# Designing a minibinder for ribosomal protein uS15

The target is small ribosomal subunit protein uS15 from Prochlorococcus marinus subsp. pastoris.

Target sequence: MTLDTAEKQKLIESHQVHATDTGSVEVQVAMLSERISKLSDHLQGNIHDYASRQGLLKMIGKRKRLLSYIKGKNPQNYQDLIKKIGIRG

Starting binder: GEEDEEDDEAFDKAIKQLRKRMKGKIAEAKANPKGKEAAKNFTDEEVDEVFDEFEEDRKNGNKEEGAEDYKDLKLLVDIAAKALKEILQ

Backbone model:
């Protein structure tokens, strides 16, 4: 009768997985960067997939917002993130 | 660094030119009956929202990312241009 793994995960997620939480935001930026790259490749062969093109537009804008947020909250984390991802430079 | 102010102005100009190019591609697509579907998800408003995000961030002092900002926005413009080229063929 102890807290199960799912209950502990929910508690952790309520602390970490948050749209404005910098830890979760760094993960989102890394995932967005991967998705942007793959979606760009997809669109090279599927140029008429206009829904995916709109998704790319939105992901690039969202990544910019998240990067600006991280930089304002924790400049060191921002610098570490852009070096780790390698998408800028 | 600090002596890169002319590069900052060059990136500001280049980003503004990318916006103009994107809007031109949208207008060109709208002028062709087969292009209206392609232009549906790249409205002037959606383009302005994303470009405004990038330009506002640079105005707030985040100018060291000019090359990366240009690369992100150019990706969107290139995809739109390729889609229009295929529609017109």
């Amino acid at each position: 009768m102890t807290l199960d793994t799912a209950e502990k995960q929910k508690l952790i997620e309520s602390h970490q997985v948050h749209a404005t939480d910098t830890g979760s935001v760094e993960v989102q930026v890394a995932m967005l960067s991967e998705r942007i790259s793959k979606l760009s490749d997809h669109l090279q062969g599927n140029i008429h997939d206009y829904a995916s093109r709109q998704g790319l537009l939105k992901m690039i804008g969202k990544r910019k917002r998240l990067l600006s947020y991280i930089k304002g909250k924790n400049p060191q984390n921002y610098q570490d993130l852009i070096k780790k991802i390698g998408i800028r430079g | 660094g600090e002596e890169d102010e002319e590069d900052d102005e060059a990136f500001d100009k280049a980003i503004k030119q990318l916006r103009k190019r994107m809007k031109g591609k949208i207008a060109e697509a709208k002028a062709n009956p087969k292009g209206k579907e392609a232009a549906k998800n790249f409205t002037d408003e959606e383009v302005d929202e994303v470009f405004d995000e990038f330009e506002e961030d640079r105005k707030n002092g985040n100018k060291e990312e000019g090359a990366e900002d240009y690369k992100d926005l150019k990706l969107l413009v290139d995809i739109a241009a390729k889609a229009l080229k295929e529609i017109l063929q």

All structures and binding effects described here are computed, and none has been measured.

## Ala38→Thr/Phe42→Gln/Asp69→Tyr/Glu86→Met

With Ala38→Thr/Phe42→Gln/Asp69→Tyr/Glu86→Met, predicted binding is greatly reduced. In the starting binder, Ala38 rests against target Tyr50, Phe42 against target Arg53 and Leu57, and Glu86 against target Ile47, while Asp69 forms salt bridges with target Lys64 and Arg88. The variant has no reliable placement. Losing both an aromatic contact and a charge pair may explain this, and the starting design stays.

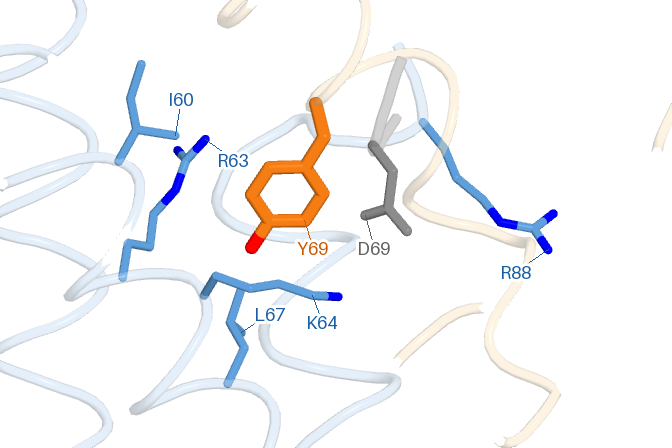
Asp69→Tyr near Arg63, Lys64 and Arg88, with the old side chain gray, the new one orange and target residues blue. Throughout, dashed lines are the polar contacts of just the one model drawn; only those that persist from model to model count as bonds in the text.

## Asn41→Asp/Phe42→Leu/Val50→Phe/Glu64→Met

Predicted affinity decreases sharply for Asn41→Asp/Phe42→Leu/Val50→Phe/Glu64→Met. Binder Asn41, in a loop, had hydrogen-bonded to the backbone of target Tyr50, and Glu64 had paired with target Lys71. Phe42 and Val50 both met target Leu57, so changing their sizes could spoil a shared hydrophobic patch, although the new complex is too uncertain to tell.

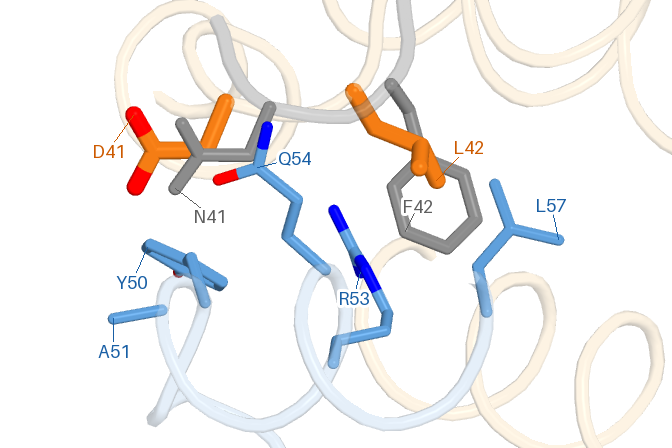
Asn41→Asp and Phe42→Leu beside target Tyr50, Arg53, Gln54 and Leu57.

## Glu46→Gln/Asp72→Val/Ala80→Gln/Ile87→Leu

The combination Glu46→Gln/Asp72→Val/Ala80→Gln/Ile87→Leu improves predicted binding. On the binder's fourth helix, position 72 gives up salt bridges to target Arg63 and Arg88, and the valine settles against target Ile60, suggesting that a nonpolar contact suits this spot. Gln80 reaches further onto target Arg53 than alanine did. Gln46 keeps contact with target Gln54 but loses the hydrogen bond, and Leu87 remains peripheral. The credit cannot be divided, and all four changes enter the best design so far.

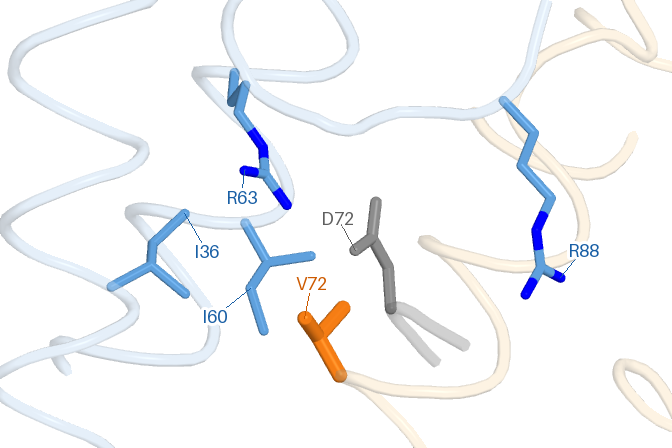
Asp72→Val among target Ile36, Ile60, Arg63 and Arg88.

## Asn41→Arg/Glu68→Arg

Asn41→Arg/Glu68→Arg is expected to hurt badly. Binder Asn41 only skims the target at this stage, but Glu68 forms a salt bridge with target Arg63 and lies against target Ile87. An arginine there would face a like charge, which may be why no dependable complex emerges.

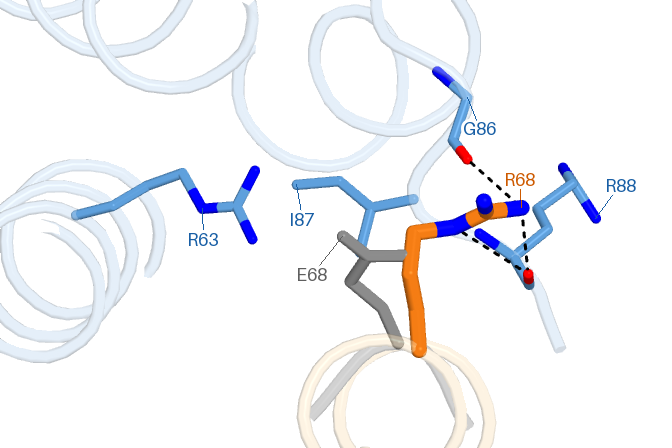
Glu68→Arg near target Arg63, Ile87 and Arg88.

## Asp57→Val/Glu86→Gln

For Asp57→Val/Glu86→Gln, predicted affinity falls steeply and the binder's placement is unresolved. Asp57, on the binder's third helix, had a salt bridge to target Lys64 that valine cannot make. Glu86 had rested on target Ile47. Both changes remove negative charge, plausibly a cost against so basic a target.

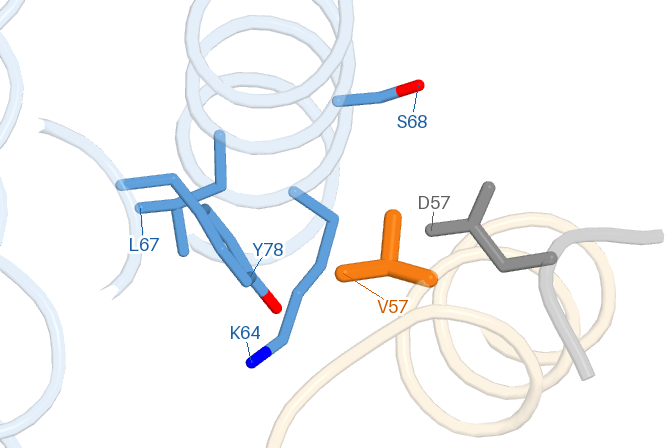
Asp57→Val beside target Lys64, Leu67 and Ser68.

## Gln46→Glu/Val72→Lys

Predicted affinity increases with Gln46→Glu/Val72→Lys. Binder Lys72 keeps the contact with target Ile60 and extends to target Ile36, probably using its long aliphatic stem as a hydrophobic surface. Nearby, binder Leu73 also gains contact with that Ile60, while Phe54 loses it. The restored Glu46 only brushes target Gln54, Leu57 and Lys58. The contacts point toward position 72, without isolating it, and the pair becomes the best design so far.

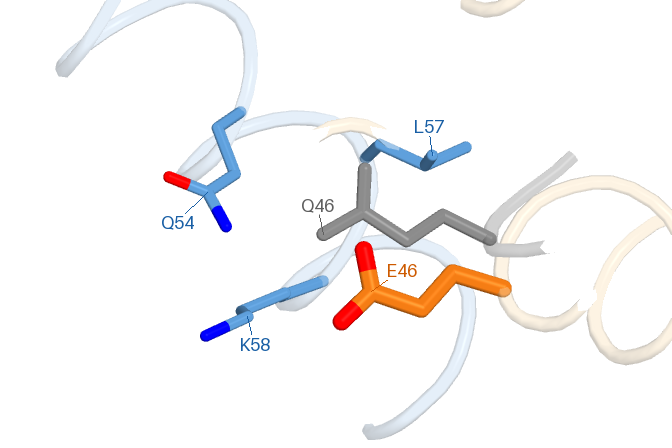
Gln46→Glu near target Gln54, Leu57 and Lys58.

## Glu64→Leu/Lys82→His

Glu64→Leu/Lys82→His strongly reduces predicted binding. Binder Glu64 had touched target Ile82 and made a backbone hydrogen bond to target Gly89, whereas leucine finds no lasting partner. His82 retains the lysine's contact with target Ile47. The salt bridge from binder Glu68 to target Arg63 also disappears, suggesting that the start of the fourth helix is disturbed.

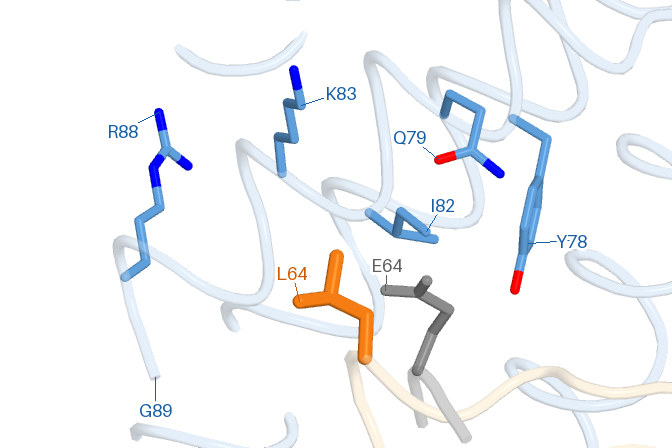
Glu64→Leu near target Ile82, Arg88 and Gly89.

## Glu37→Tyr/Glu68→Trp

A large decrease in predicted affinity follows Glu37→Tyr/Glu68→Trp. Binder Trp68 reaches target Ser33, Ile36 and Arg63, but at the price of the salt bridge to that arginine. On the second helix, Tyr37 loses the glutamate's light touch on target Tyr50, and neighboring Ala38 lets go of target Tyr50 and Arg53. The added aromatic surface apparently cannot repay these losses.

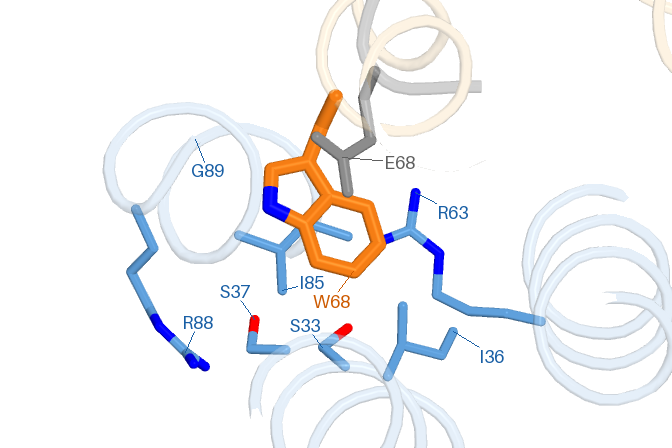
Glu68→Trp among target Ser33, Ile36 and Arg63.

## Asn62→Tyr/Glu86→Gln

Predicted binding is reduced by Asn62→Tyr/Glu86→Gln. In the binder loop, Asn62 had hydrogen-bonded to target Tyr78, and the tyrosine lies against target Lys71 instead. Gln86 loses the glutamate's hydrogen bond to target His48 and only grazes target Ile47. Binder Glu68 also parts from target Arg63, so lost polar pairings are a likely cause.

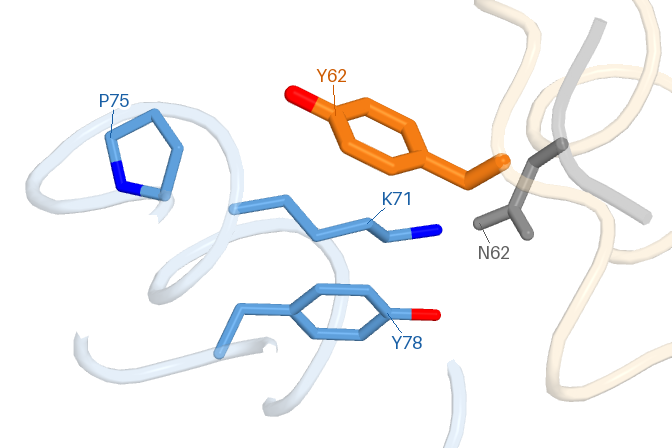
Asn62→Tyr near target Lys71, Pro75 and Tyr78.

## Phe54→His/Leu73→Phe

The Phe54→His/Leu73→Phe variant has much lower predicted affinity. Binder Phe54 had leaned on target Lys64 and Leu73 on target Ile60, and both replacements make only glancing contact. Binder Val50 also leaves target Gly61. Phenylalanine is larger than leucine yet engages less, so shape seems to matter more than bulk here.

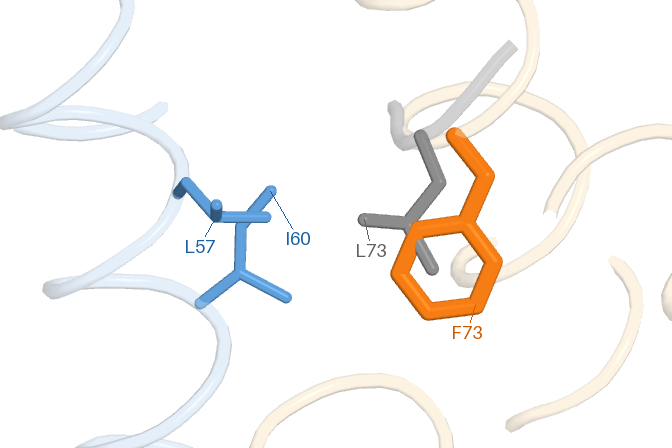
Leu73→Phe beside target Leu57 and Ile60.

## Glu53→Asp/Gln80→Met

Glu53→Asp/Gln80→Met leaves predicted binding essentially unchanged. Binder Asp53 stays against target Lys64 and turns a simple contact with target Arg65 into a salt bridge, while Met80 meets target Arg53 as glutamine did. The new charge pair brings no evident net gain, and neither change is kept.

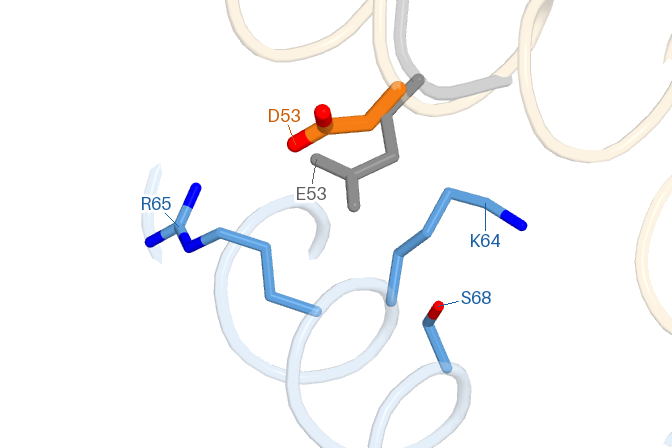
Glu53→Asp beside target Lys64, Arg65 and Ser68.

## Glu46→Gln/Glu53→Gln

Glu46→Gln/Glu53→Gln is expected to help. Binder Gln46 skims target Gln54, Leu57 and Lys58, and Gln53 lies along target Lys64 and Arg65, just as the glutamates did. Elsewhere, binder Phe54 and Gln80 lose contacts, so the interface does not explain the gain. Less repulsion within the acidic third helix is one possibility. Both changes carry forward into the best design so far.

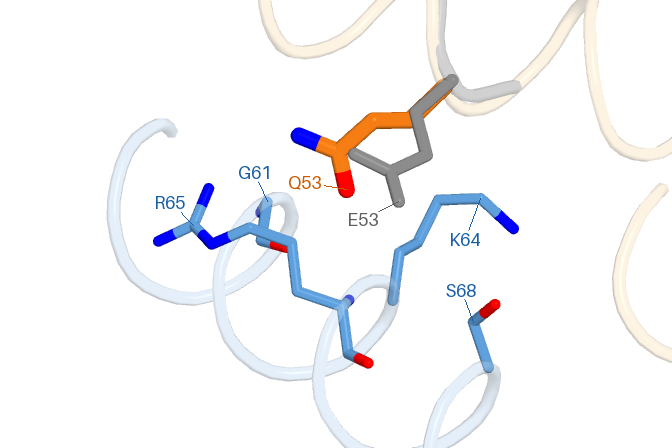
Glu53→Gln near target Gly61, Lys64 and Arg65.

## Ala38→Val/Ala83→Gly

Predicted affinity drops markedly with Ala38→Val/Ala83→Gly. Binder Val38 preserves the contact with target Tyr50 and the backbone hydrogen bond to target Arg53. Gly83, lacking alanine's methyl group, hardly reaches target Ile47 and may also loosen the fourth helix. Along that helix, Ile79 loses target Gln44, and Glu65 no longer rests against target Tyr78 and Ile87.

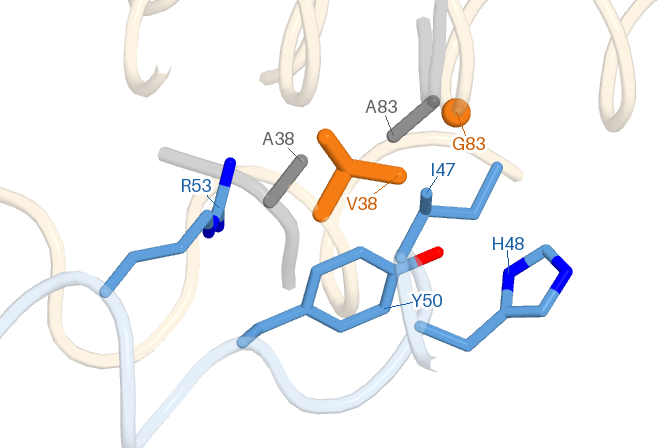
Ala38→Val and Ala83→Gly near target Ile47, His48, Tyr50 and Arg53.

## Asp69→Glu/Leu75→Ala

With Asp69→Glu/Leu75→Ala, predicted binding is heavily reduced. Binder Glu69 keeps the salt bridge to target Lys64 but no longer nestles against it. Leu75 had covered target Ser40 and Gln44, whereas alanine scarcely reaches the latter. Binder Lys72 also comes off target Ile60. Charge is preserved, so poorer fit is the likelier explanation.

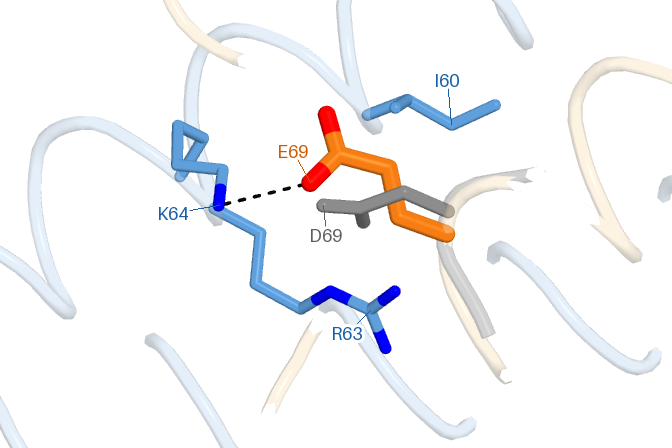
Asp69→Glu near target Ile60, Arg63 and Lys64.

## Val47→Tyr/Glu64→Gln/Ala83→Arg/Glu86→Gln

Val47→Tyr/Glu64→Gln/Ala83→Arg/Glu86→Gln causes a large decrease in predicted affinity, with no trustworthy arrangement of the chains. Binder Val47 had been marginal at target Leu57, Glu64 had met target Ile82 and Arg88, and Ala83 and Glu86 had shared target Ile47. Arginine may be too large for the alanine's place, and two acids are lost as well, but no single cause can be assigned.

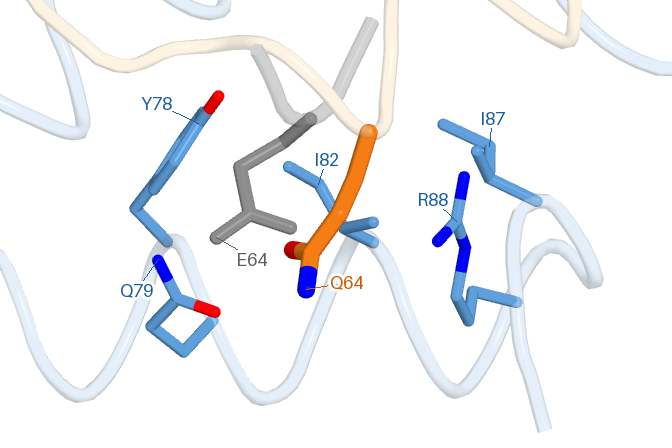
Glu64→Gln near target Tyr78, Ile82 and Arg88.

## Glu49→Lys/Glu65→Gln

The changes Glu49→Lys/Glu65→Gln are expected to hurt considerably. Binder Glu49 had formed a salt bridge with target Arg65, and lysine holds no stable contact. Binder Glu65 had paired with target Lys64, hydrogen-bonded to target Tyr78 and touched target Leu67 and Ile87; glutamine keeps only the Leu67 contact. The binder shifts on the target, suggesting that one or both acids help position it.

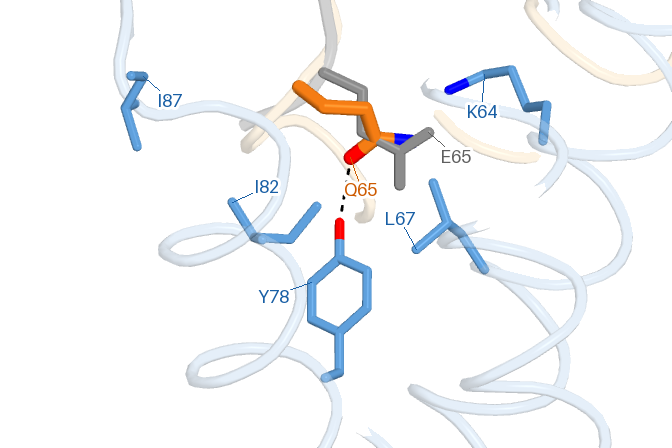
Glu65→Gln among target Lys64, Leu67, Tyr78 and Ile87.

## Glu37→Lys/Asn62→Tyr/Glu64→Pro/Lys82→Met

Predicted binding is severely reduced for Glu37→Lys/Asn62→Tyr/Glu64→Pro/Lys82→Met, and its placement is uncertain. Binder Glu37 and Lys82 had touched target Tyr50 and Ile47, respectively. Asn62 had supplied the hydrogen bond to target Tyr78, and Glu64 had lain by target Ile82 and Arg88. Tyrosine and proline so close together could reshape the turn into the fourth helix.

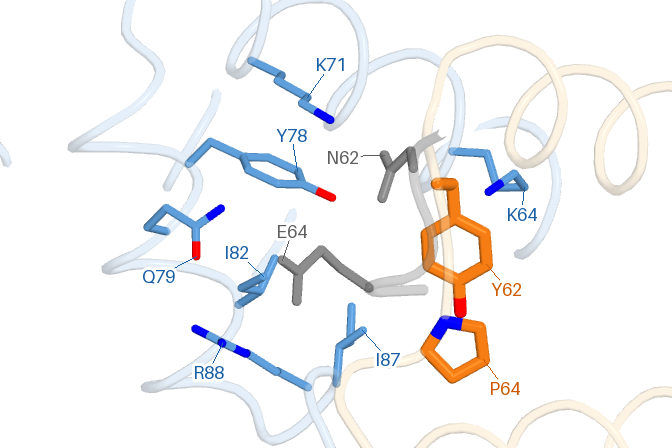
Asn62→Tyr and Glu64→Pro, laid onto the earlier design's pose, near target Lys71, Tyr78, Ile82 and Arg88.

## Asn62→Tyr/Leu75→Val/Leu76→Phe/Ala83→Thr

Asn62→Tyr/Leu75→Val/Leu76→Phe/Ala83→Thr lowers predicted affinity dramatically and gives no credible complex. Binder Leu75 had covered target Ser40 and Gln44, Leu76 had fitted against target Arg53, Leu56 and Leu57, and Ala83 had met target Ile47. Resizing all three may disrupt this helix face, and β-branched valine and threonine suit helices less well. Binder Asn62, the partner of target Tyr78, is also replaced again.

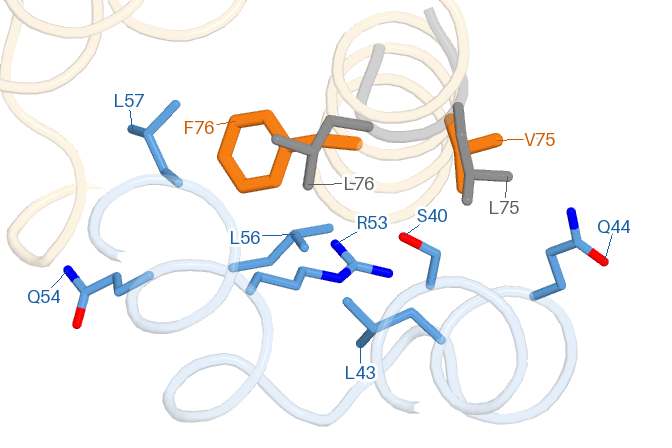
Leu75→Val and Leu76→Phe near target Ser40, Gln44, Arg53, Leu56 and Leu57.

## The final design

The best design overall comes from the Glu46→Gln/Glu53→Gln variant. Relative to the start it carries Glu46→Gln/Glu53→Gln/Asp72→Lys/Ala80→Gln/Ile87→Leu. Its predicted binding is greatly improved, and its interface is modelled with confidence.

Final binder: GEEDEEDDEAFDKAIKQLRKRMKGKIAEAKANPKGKEAAKNFTDEQVDEVFDQFEEDRKNGNKEEGAEDYKKLKLLVDIQAKALKELLQ

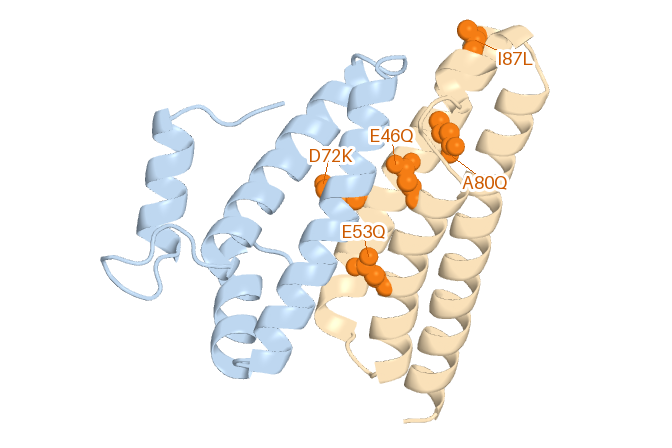
The final complex, with the target pale blue, the binder pale orange and side chains that differ from the start as orange spheres.

## What this target wants from a binder

The predictions favor a helix with a closely fitted, largely aliphatic face. Binder Leu73, Leu75, Leu76, Ile79 and Ala83 cover a surface that includes target Ser40, Leu43, Gln44, Ile47, Leu56, Leu57 and Ile60. Position 72 appears to prefer a side chain that reaches target Ile60, as valine and lysine do, over aspartate. Alongside, binder Ala38 meets target Tyr50, while Phe42 and Val50 meet target Leu57.

The predictions also favor acids at specific places: binder Asp57, Glu65 and Asp69 around target Lys64, Glu68 at target Arg63, and Glu49 at target Arg65. Binder Asn62 and Glu86 add hydrogen bonds to target Tyr78 and His48, and Glu64 lies beside target Ile82 and Arg88. Negative charge is not needed everywhere, since glutamine serves at binder positions 46 and 53.

Because the changes always come in groups, these preferences remain inferences. Within that limit, the predictions argue against neutralizing or reversing the paired acids, replacing binder Asn62 or Glu64, and enlarging or shrinking the leucines and Ala83 on the binder's fourth helix.